The binder covered a largely helical surface of a PBP domain-containing protein from Gammaproteobacteria, where exposed hydrophobic side chains lie among charged ones. All structures and outcomes described here were predicted by a model, not measured in an experiment.

Target sequence: MRHLAARVLLSLCLVSVLGWSGHEPASAQEPGAQDIVVIAHPDVTVRHMDRDSLRAIFAMRQRAWPDGQSAQVFVLPNDNSIHATFVKEWLSVYPHQLQLAWDRMVFSGTGQAPHRVRTQQQMLVEVASTAGSIGYIAREYLDERVQVITME

Starting design, a 79-residue minibinder: DYDFDFLFGDDDDDRQFSDRDIIYLRRYLRYLRRLYGGGDDGDDSLREAYQALISKRPAFSNLSYDRFRRFYRYFLDNQ

Co-folded model of the target and the binder:
Amino acid sequence: MRHLAARVLLSLCLVSVLGWSGHEPASAQEPGAQDIVVIAHPDVTVRHMDRDSLRAIFAMRQRAWPDGQSAQVFVLPNDNSIHATFVKEWLSVYPHQLQLAWDRMVFSGTGQAPHRVRTQQQMLVEVASTAGSIGYIAREYLDERVQVITME
Amino acid sequence: DYDFDFLFGDDDDDRQFSDRDIIYLRRYLRYLRRLYGGGDDGDDSLREAYQALISKRPAFSNLSYDRFRRFYRYFLDNQ
């Protein structure tokens, strides 16, 4: 009951320039991060997706596969570099913008956010064991328990 | 083509709460989680946090406690 409004009010004035500093996240040269693969549970019959379809699935605006199976979307944490690279390169949006889209849907009661996993190993395990699921990992984590979806 | 508009539904609930309001709320919840040691400090603490929010930020005056609580639960589950 003791730790509340006064601390929050002070934080408001400090909406920092750090998020918008002259530091661009220049991720064009990250080793290994450019080799990201989209993975799905073996029962997902879609093998190829264009960027708009990937966007619709990961933005949670499309919640079923074309065959009617429920799409179960898994994502890494917002501060994860694989997550940031995937969102920027495959979806062509910034991670905070995607998070805002999920927040709006959940807050308004019109949609759901994806499932969160903490690590790429957890991503692989969850996608391998969850029917209708999709996620992403660095290729070095890939094994035969999941299939790869290609963008075209 | 870099198009954010497809990420959002057109405008129904947008007019109640702006993007800036939702960003502020997420940051407030991050602060609460830190104060509560990464979890839940009980309903009394959360009600007090809710009252502090609506008393200091008029944009949230129409936000019900149930809606605030559901969003906090979502936030804890989906950082």
């Amino acid at each position: 009951m003791r730790h509340l409004a006064a601390r929050v009010l002070l934080s408001l004035c400090l909406v920092s320039v750090l998020g918008w500093s002259g530091h661009e996240p220049a991720s064009a040269q990250e080793p290994g991060a450019q080799d990201i693969v989209v993975i799905a549970h073996p029962d997902v019959t879609v093998r190829h997706m264009d960027r708009d379809s990937l966007r619709a699935i990961f933005a949670m605006r499309q919640r079923a596969w074309p065959d009617g199976q429920s799409a179960q979307v898994f994502v890494l944490p917002n501060d994860n570099s694989i997550h940031a690279t995937f969102v920027k390169e495959w979806l062509s949006v910034y991670p905070h913008q995607l998070q805002l889209a999920w927040d709006r849907m959940v807050f308004s009661g019109t949609g759901q956010a994806p499932h969160r996993v903490r690590t790429q190993q957890q991503m692989l395990v969850e996608v391998a064991s969850t029917a209708g699921s999709i996620g992403y990992i660095a290729r070095e984590y890939l094994d035969e328990r999941v299939q790869v979806i290609t963008m075209e | 083509d870099y198009d954010f508009d497809f990420l959002f539904g057109d405008d129904d609930d947008d007019r109640q709460f702006s993007d800036r309001d939702i960003i502020y709320l997420r940051r407030y919840l991050r602060y609460l989680r830190r104060l509560y040691g990464g979890g839940d400090d009980g309903d009394d603490s959360l009600r007090e946090a809710y009252q502090a929010l609506i008393s200091k930020r008029p944009a949230f005056s129409n936000l019900s406690y149930d809606r605030f609580r559901r969003f906090y639960r979502y936030f804890l589950d989906n950082q």

The binder's N-terminal loop laid Tyr2, Phe4, Phe6 and Leu7 across a patch including target Ala59, Val93 and Leu98. Its first and third helices gathered around target Phe107, while binder Asp19 and Arg26 formed salt bridges with target Arg104 and Asp103, respectively. Every mutation was made in the binder, and each design was compared with the current lead, initially the starting design.

## Design 1: positions 36 and 67

Mutating tyrosine 36 to histidine and arginine 67 to leucine was predicted to be neutral, and neither was kept. Position 36, in the first helix, had no steady target contact either way. In the third helix, Leu67 still lay against target Phe107 but could not reproduce arginine's hydrogen bond to its backbone.

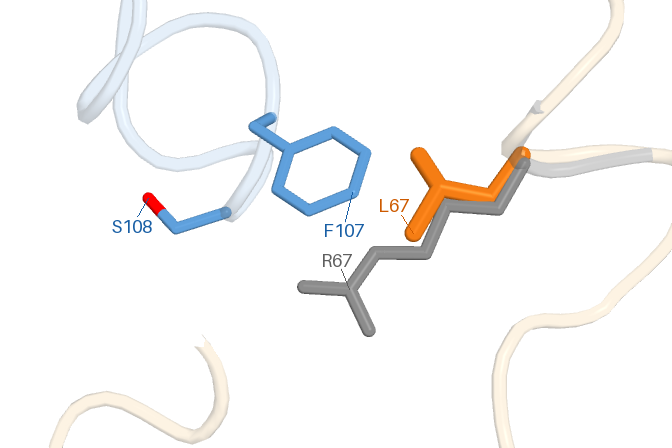
Arginine 67 to leucine near target Phe107 and Ser108, with the old side chain gray, the new one orange and target residues blue. In every panel, a dashed line is a polar contact in that particular model; some don't hold up in repeat predictions, and the text doesn't count them.

## Design 2: position 17

Phenylalanine 17 to leucine was predicted to be deleterious. Both side chains touched target Phe107 from the loop, but binder Ile22 lost its contact with that ring. The smaller leucine may have supported this hydrophobic cluster less well.

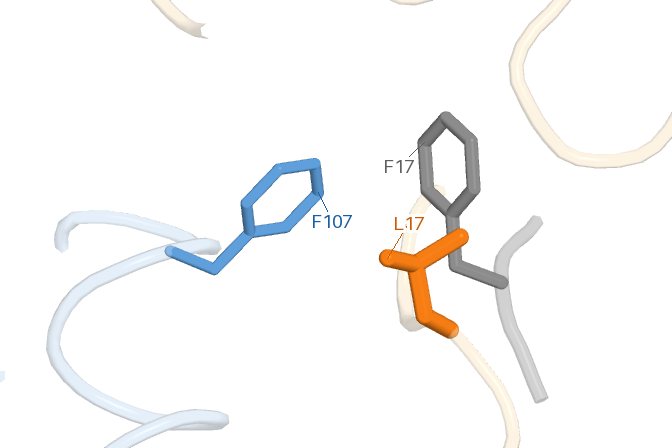
Phenylalanine 17 to leucine beside target Phe107.

## Design 3: position 8

Phenylalanine 8 to tyrosine was predicted to be beneficial, and this design became the current lead. The loop residue stayed against target Arg104 but left target Ala101, while binder Leu7 gained a backbone hydrogen bond to that arginine. The added hydroxyl may have encouraged a more favorable loop placement.

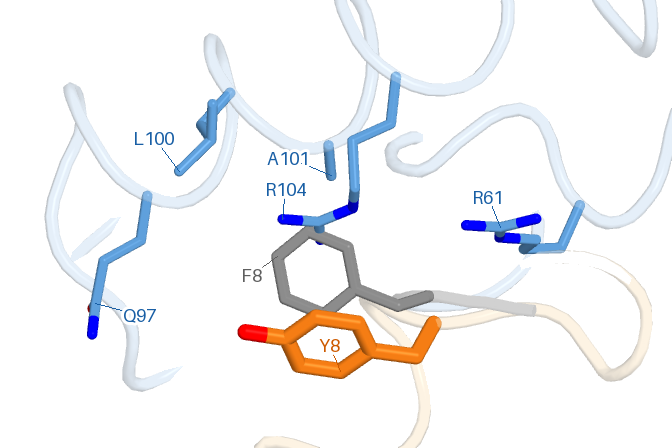
Phenylalanine 8 to tyrosine near target Arg61, Ala101 and Arg104.

## Design 4: positions 14 and 44

Together, aspartate 14 to leucine and aspartate 44 to alanine were predicted to be strongly deleterious. Neither aspartate, in the loop and second helix respectively, had steadily contacted the target. The mutant could not be placed reliably, so contacts offered no explanation.

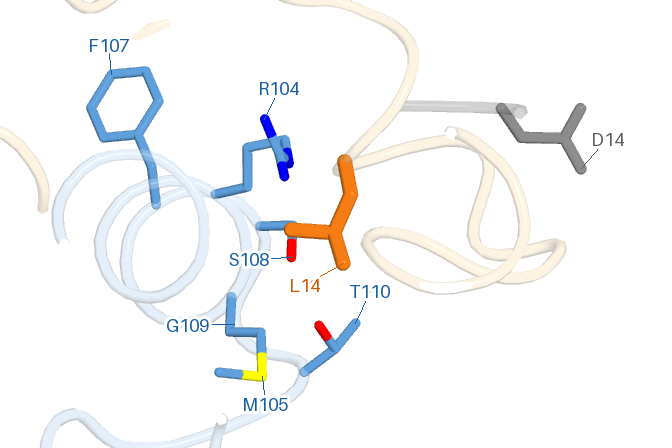
Aspartate 14 to leucine, overlaid on the earlier design's pose, near target Arg104, Phe107 and Thr110.

## Design 5: positions 8 and 71

The pairing of tyrosine 8 to asparagine with phenylalanine 71 to serine was predicted to be strongly beneficial, and both entered the current lead. Asn8 left target Arg104 and only grazed target Arg61. Ser71, in the third helix, kept contact with target Phe107 but not Val106. Binder Phe17 exchanged target Phe107 for Ser108 and gained a backbone hydrogen bond to target Arg104. This design alone could not apportion the benefit.

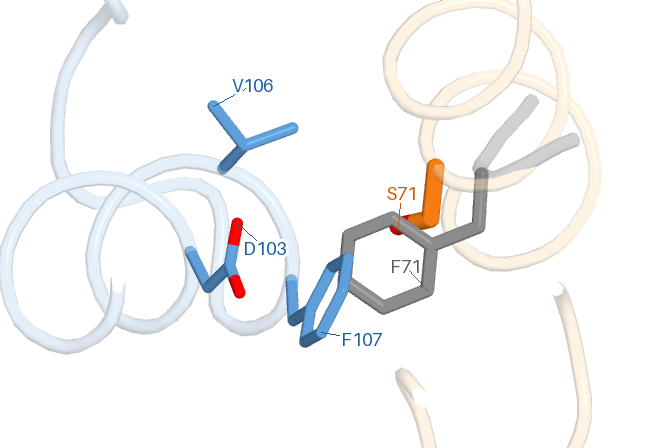
Phenylalanine 71 to serine beside target Asp103, Val106 and Phe107.

## Design 6: position 62

Asparagine 62 to proline was predicted to be strongly deleterious. Neither residue steadily touched the target, yet binder Phe17 lost its hydrogen bond to target Arg104, and binder Asp19 left target Leu100. Proline restricts the backbone and may have distorted the loop preceding the third helix.

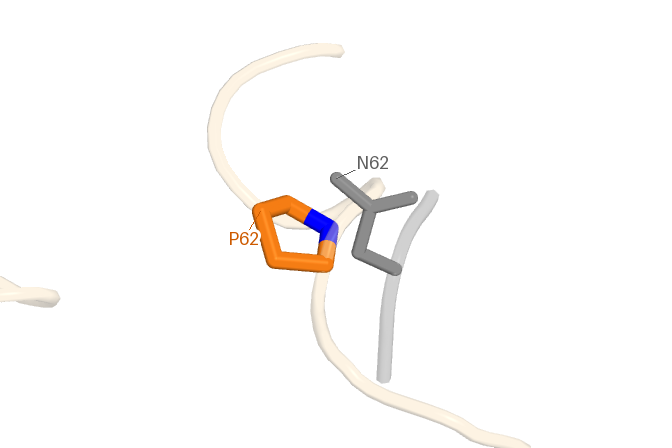
Asparagine 62 to proline, with no target residue close enough to draw.

## Design 7: position 6

A neutral effect was predicted for phenylalanine 6 to glutamine, which was not retained. The ring had rested on target Arg55, Ala59 and Val93, whereas glutamine made a backbone hydrogen bond to target Arg61. This polar contact may have offset the lost packing.

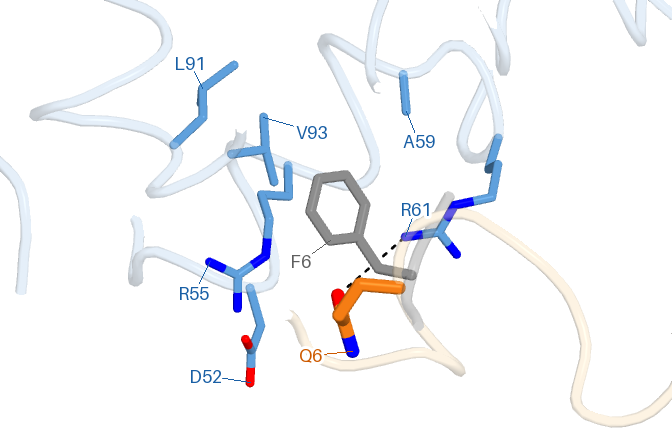
Phenylalanine 6 to glutamine among target Arg55, Ala59, Arg61 and Val93.

## Design 8: position 8

Returning asparagine 8 to tyrosine was predicted to be strongly deleterious. The ring settled back on target Arg104, while binder Leu7 lost target Val93 and binder Arg26 lost target Phe107. With Ser71 unchanged, this isolated the value of Asn8. An aromatic ring here may hold the loop in a way that costs contacts elsewhere.

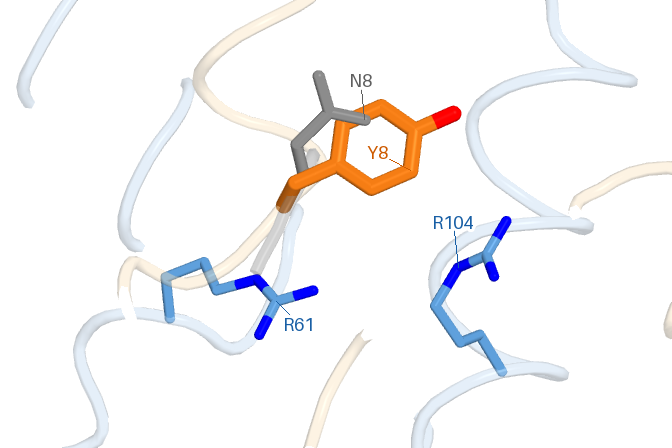
Asparagine 8 to tyrosine near target Arg61 and Arg104, with the old binder overlaid on the new pose.

## Design 9: positions 8 and 78

Combining asparagine 8 to tyrosine with asparagine 78 to glutamate was predicted to be deleterious. Tyr8 again met target Arg104. In the third helix, Glu78 replaced marginal contacts with a salt bridge to target Arg116 and a hydrogen bond to target Gln99, though it approached the like-charged target Asp103. The setback was smaller than with Tyr8 alone, suggesting partial compensation.

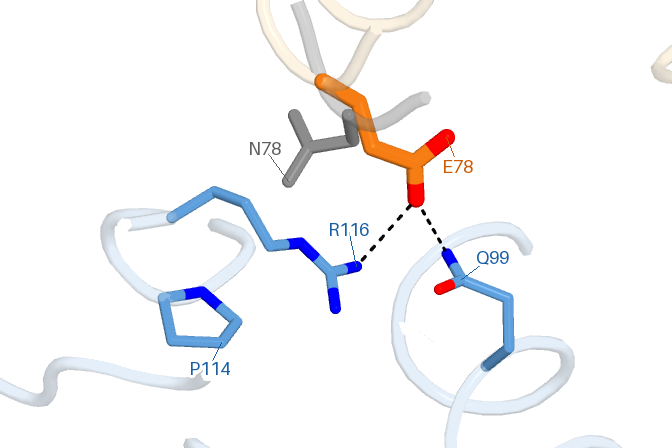
Asparagine 78 to glutamate near target Gln99, Pro114 and Arg116.

## Design 10: positions 8 and 17

Asparagine 8 to tyrosine plus phenylalanine 17 to glutamate was predicted to be strongly deleterious. Tyr8 lay against target Arg104, and Glu17 lost phenylalanine's contacts with target Arg104 and Ser108. Because Tyr8 was already costly alone, glutamate's share was unclear.

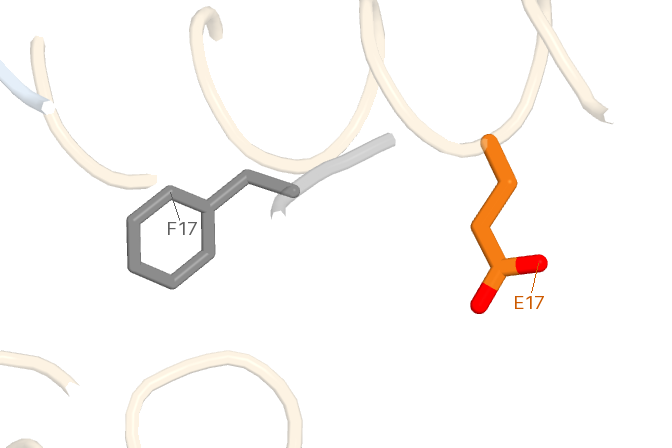
Phenylalanine 17 to glutamate, with the old binder overlaid on the new pose and no target residue nearby.

## Design 11: position 65

Tyrosine 65 to phenylalanine was predicted to be deleterious. The mutation removed a hydroxyl from the third helix at a position with no steady target contact before or after. The unchanged interface contacts did not explain the result.

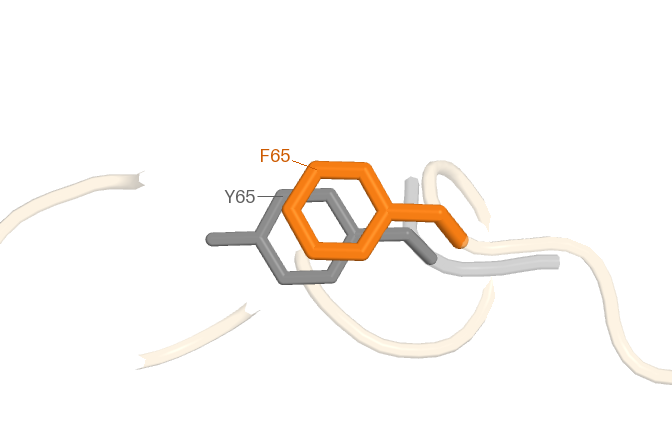
Tyrosine 65 to phenylalanine, with no target residue within drawing range.

## Design 12: position 17

On its own, phenylalanine 17 to glutamate was predicted to be strongly deleterious. The backbone hydrogen bond to target Arg104 and the packing against target Ser108 disappeared, and binder Phe6 and Leu7 also lost hydrophobic contacts. Taken with the earlier leucine result, this suggested that an aromatic ring helps seat the loop.

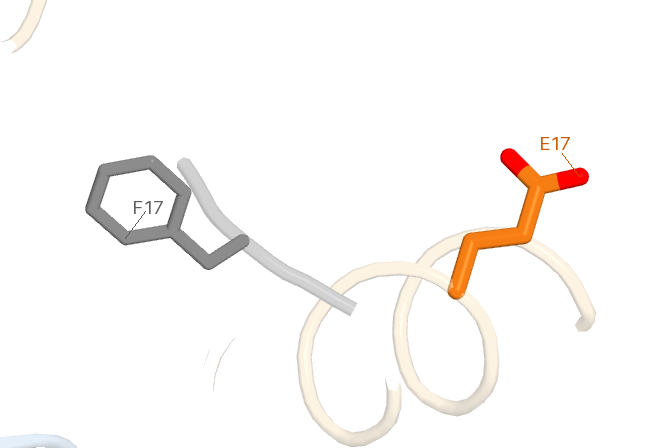
Phenylalanine 17 to glutamate, with the old binder superposed on the new pose and no target residue in range.

## Design 13: positions 6 and 13

Phenylalanine 6 to glutamine with aspartate 13 to arginine was predicted to be neutral, leaving the current lead in place. Gln6 only brushed target Asp52 and Arg55. Position 13, previously without a steady contact, met target Thr110 and formed a backbone hydrogen bond to target Ser108. Binder Asp14 also gained polar contacts, but these additions brought no net advantage.

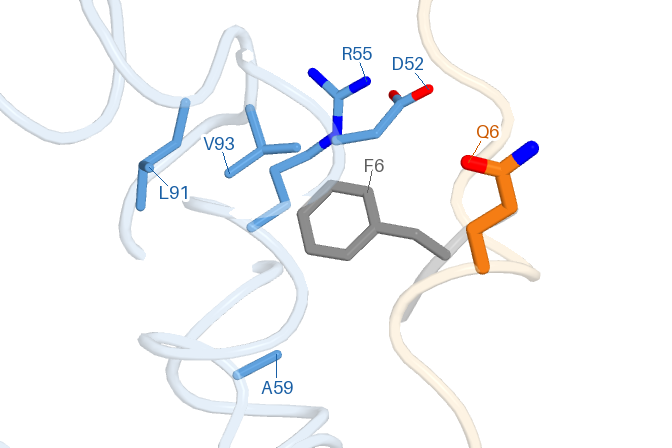
Phenylalanine 6 to glutamine near target Asp52, Arg55, Ala59 and Val93.

## Design 14: position 15

For arginine 15 to alanine, the predicted effect was neutral, and arginine stayed. Alanine removed a positive charge close to target Arg104 and scarcely reached that residue. Any relief of repulsion may have been small, or balanced by binder Leu7 losing target Leu98.

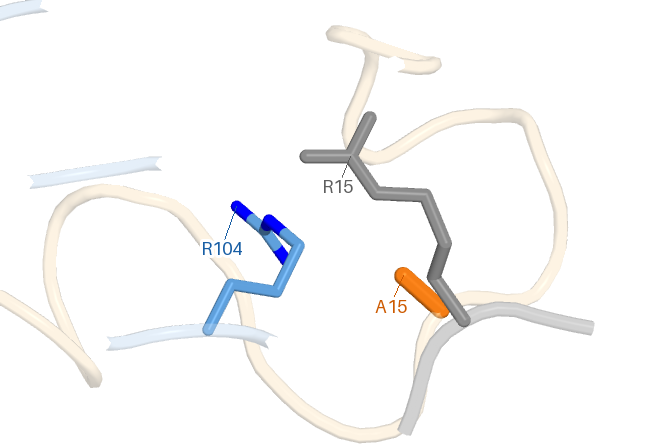
Arginine 15 to alanine beside target Arg104.

## Design 15: position 26

Arginine 26 to phenylalanine was predicted to be strongly deleterious. From the first helix, the ring still contacted target Asp103 and Phe107, but the salt bridge and the contact with target Gln99 were gone. New packing around target Phe107 apparently could not replace a charged partner for the aspartate.

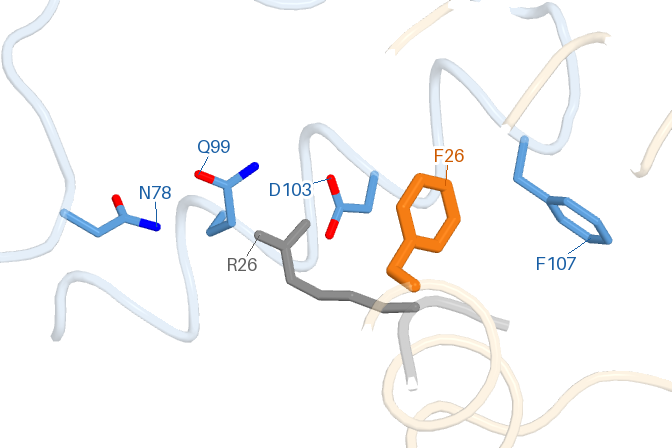
Arginine 26 to phenylalanine near target Gln99, Asp103 and Phe107.

## Design 16: position 2

A deleterious effect was predicted for tyrosine 2 to glutamine. Tyrosine had covered target Ser92 and Val93, whereas glutamine found no steady partner. The broad ring probably helped anchor the start of the loop.

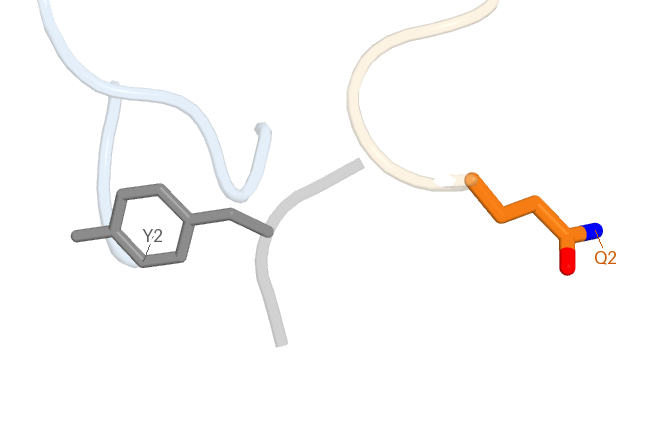
Tyrosine 2 to glutamine, with the old binder overlaid on the new pose and no target residue close enough to show.

## Design 17: position 74

Tyrosine 74 to alanine was predicted to be deleterious. This third-helix tyrosine had hydrogen-bonded to target Gln99 and Asp103 and lain against target Val106, Phe107 and Ala113. Alanine only skimmed the valine, and new hydrogen bonds from binder Asn78 apparently did not make up the difference.

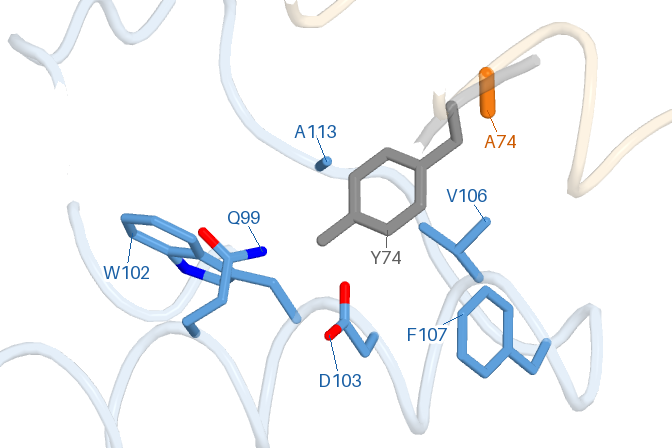
Tyrosine 74 to alanine among target Gln99, Asp103, Val106, Phe107 and Ala113.

## The final design and the target's preferences

Design 5 was the best overall. Its two differences from the start, phenylalanine 8 to asparagine and phenylalanine 71 to serine, were together predicted to be strongly beneficial.

Final sequence: DYDFDFLNGDDDDDRQFSDRDIIYLRRYLRYLRRLYGGGDDGDDSLREAYQALISKRPAFSNLSYDRFRRSYRYFLDNQ

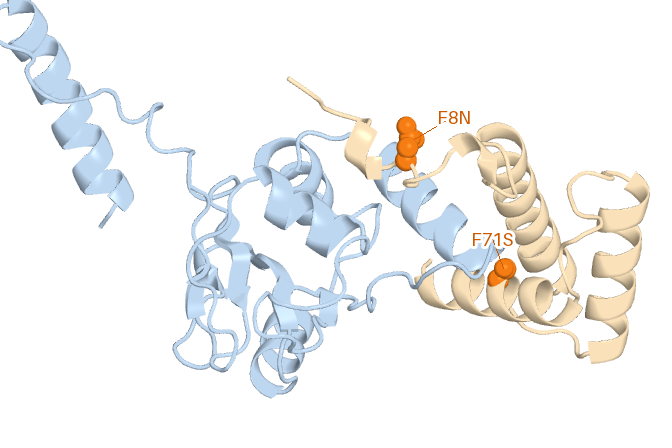
The final complex, with the target pale blue, the binder pale orange and side chains that differ from the start as orange spheres.

The predictions favored a binder that surrounded target Phe107 with hydrophobic groups, here Ile22, Leu25 and Leu29, while satisfying the neighboring charges. Target Asp103 was best served by a positive side chain at binder position 26 and a hydrogen-bonding aromatic at 74. Binder Asp19 paired with target Arg104, although neither it nor those aliphatic residues were mutated.

In the binder's loop, the predictions favored aromatic rings at positions 2 and 17 and the smaller, polar asparagine at 8, while tolerating glutamine at 6 and alanine at 15. They argued against restoring tyrosine at 8, placing leucine or glutamate at 17, or trading the charge at 26 for a ring. Proline at 62, phenylalanine at 65 and the joint replacement of Asp14 and Asp44 with nonpolar residues were also disfavored, even though those positions had lacked steady contact with the target.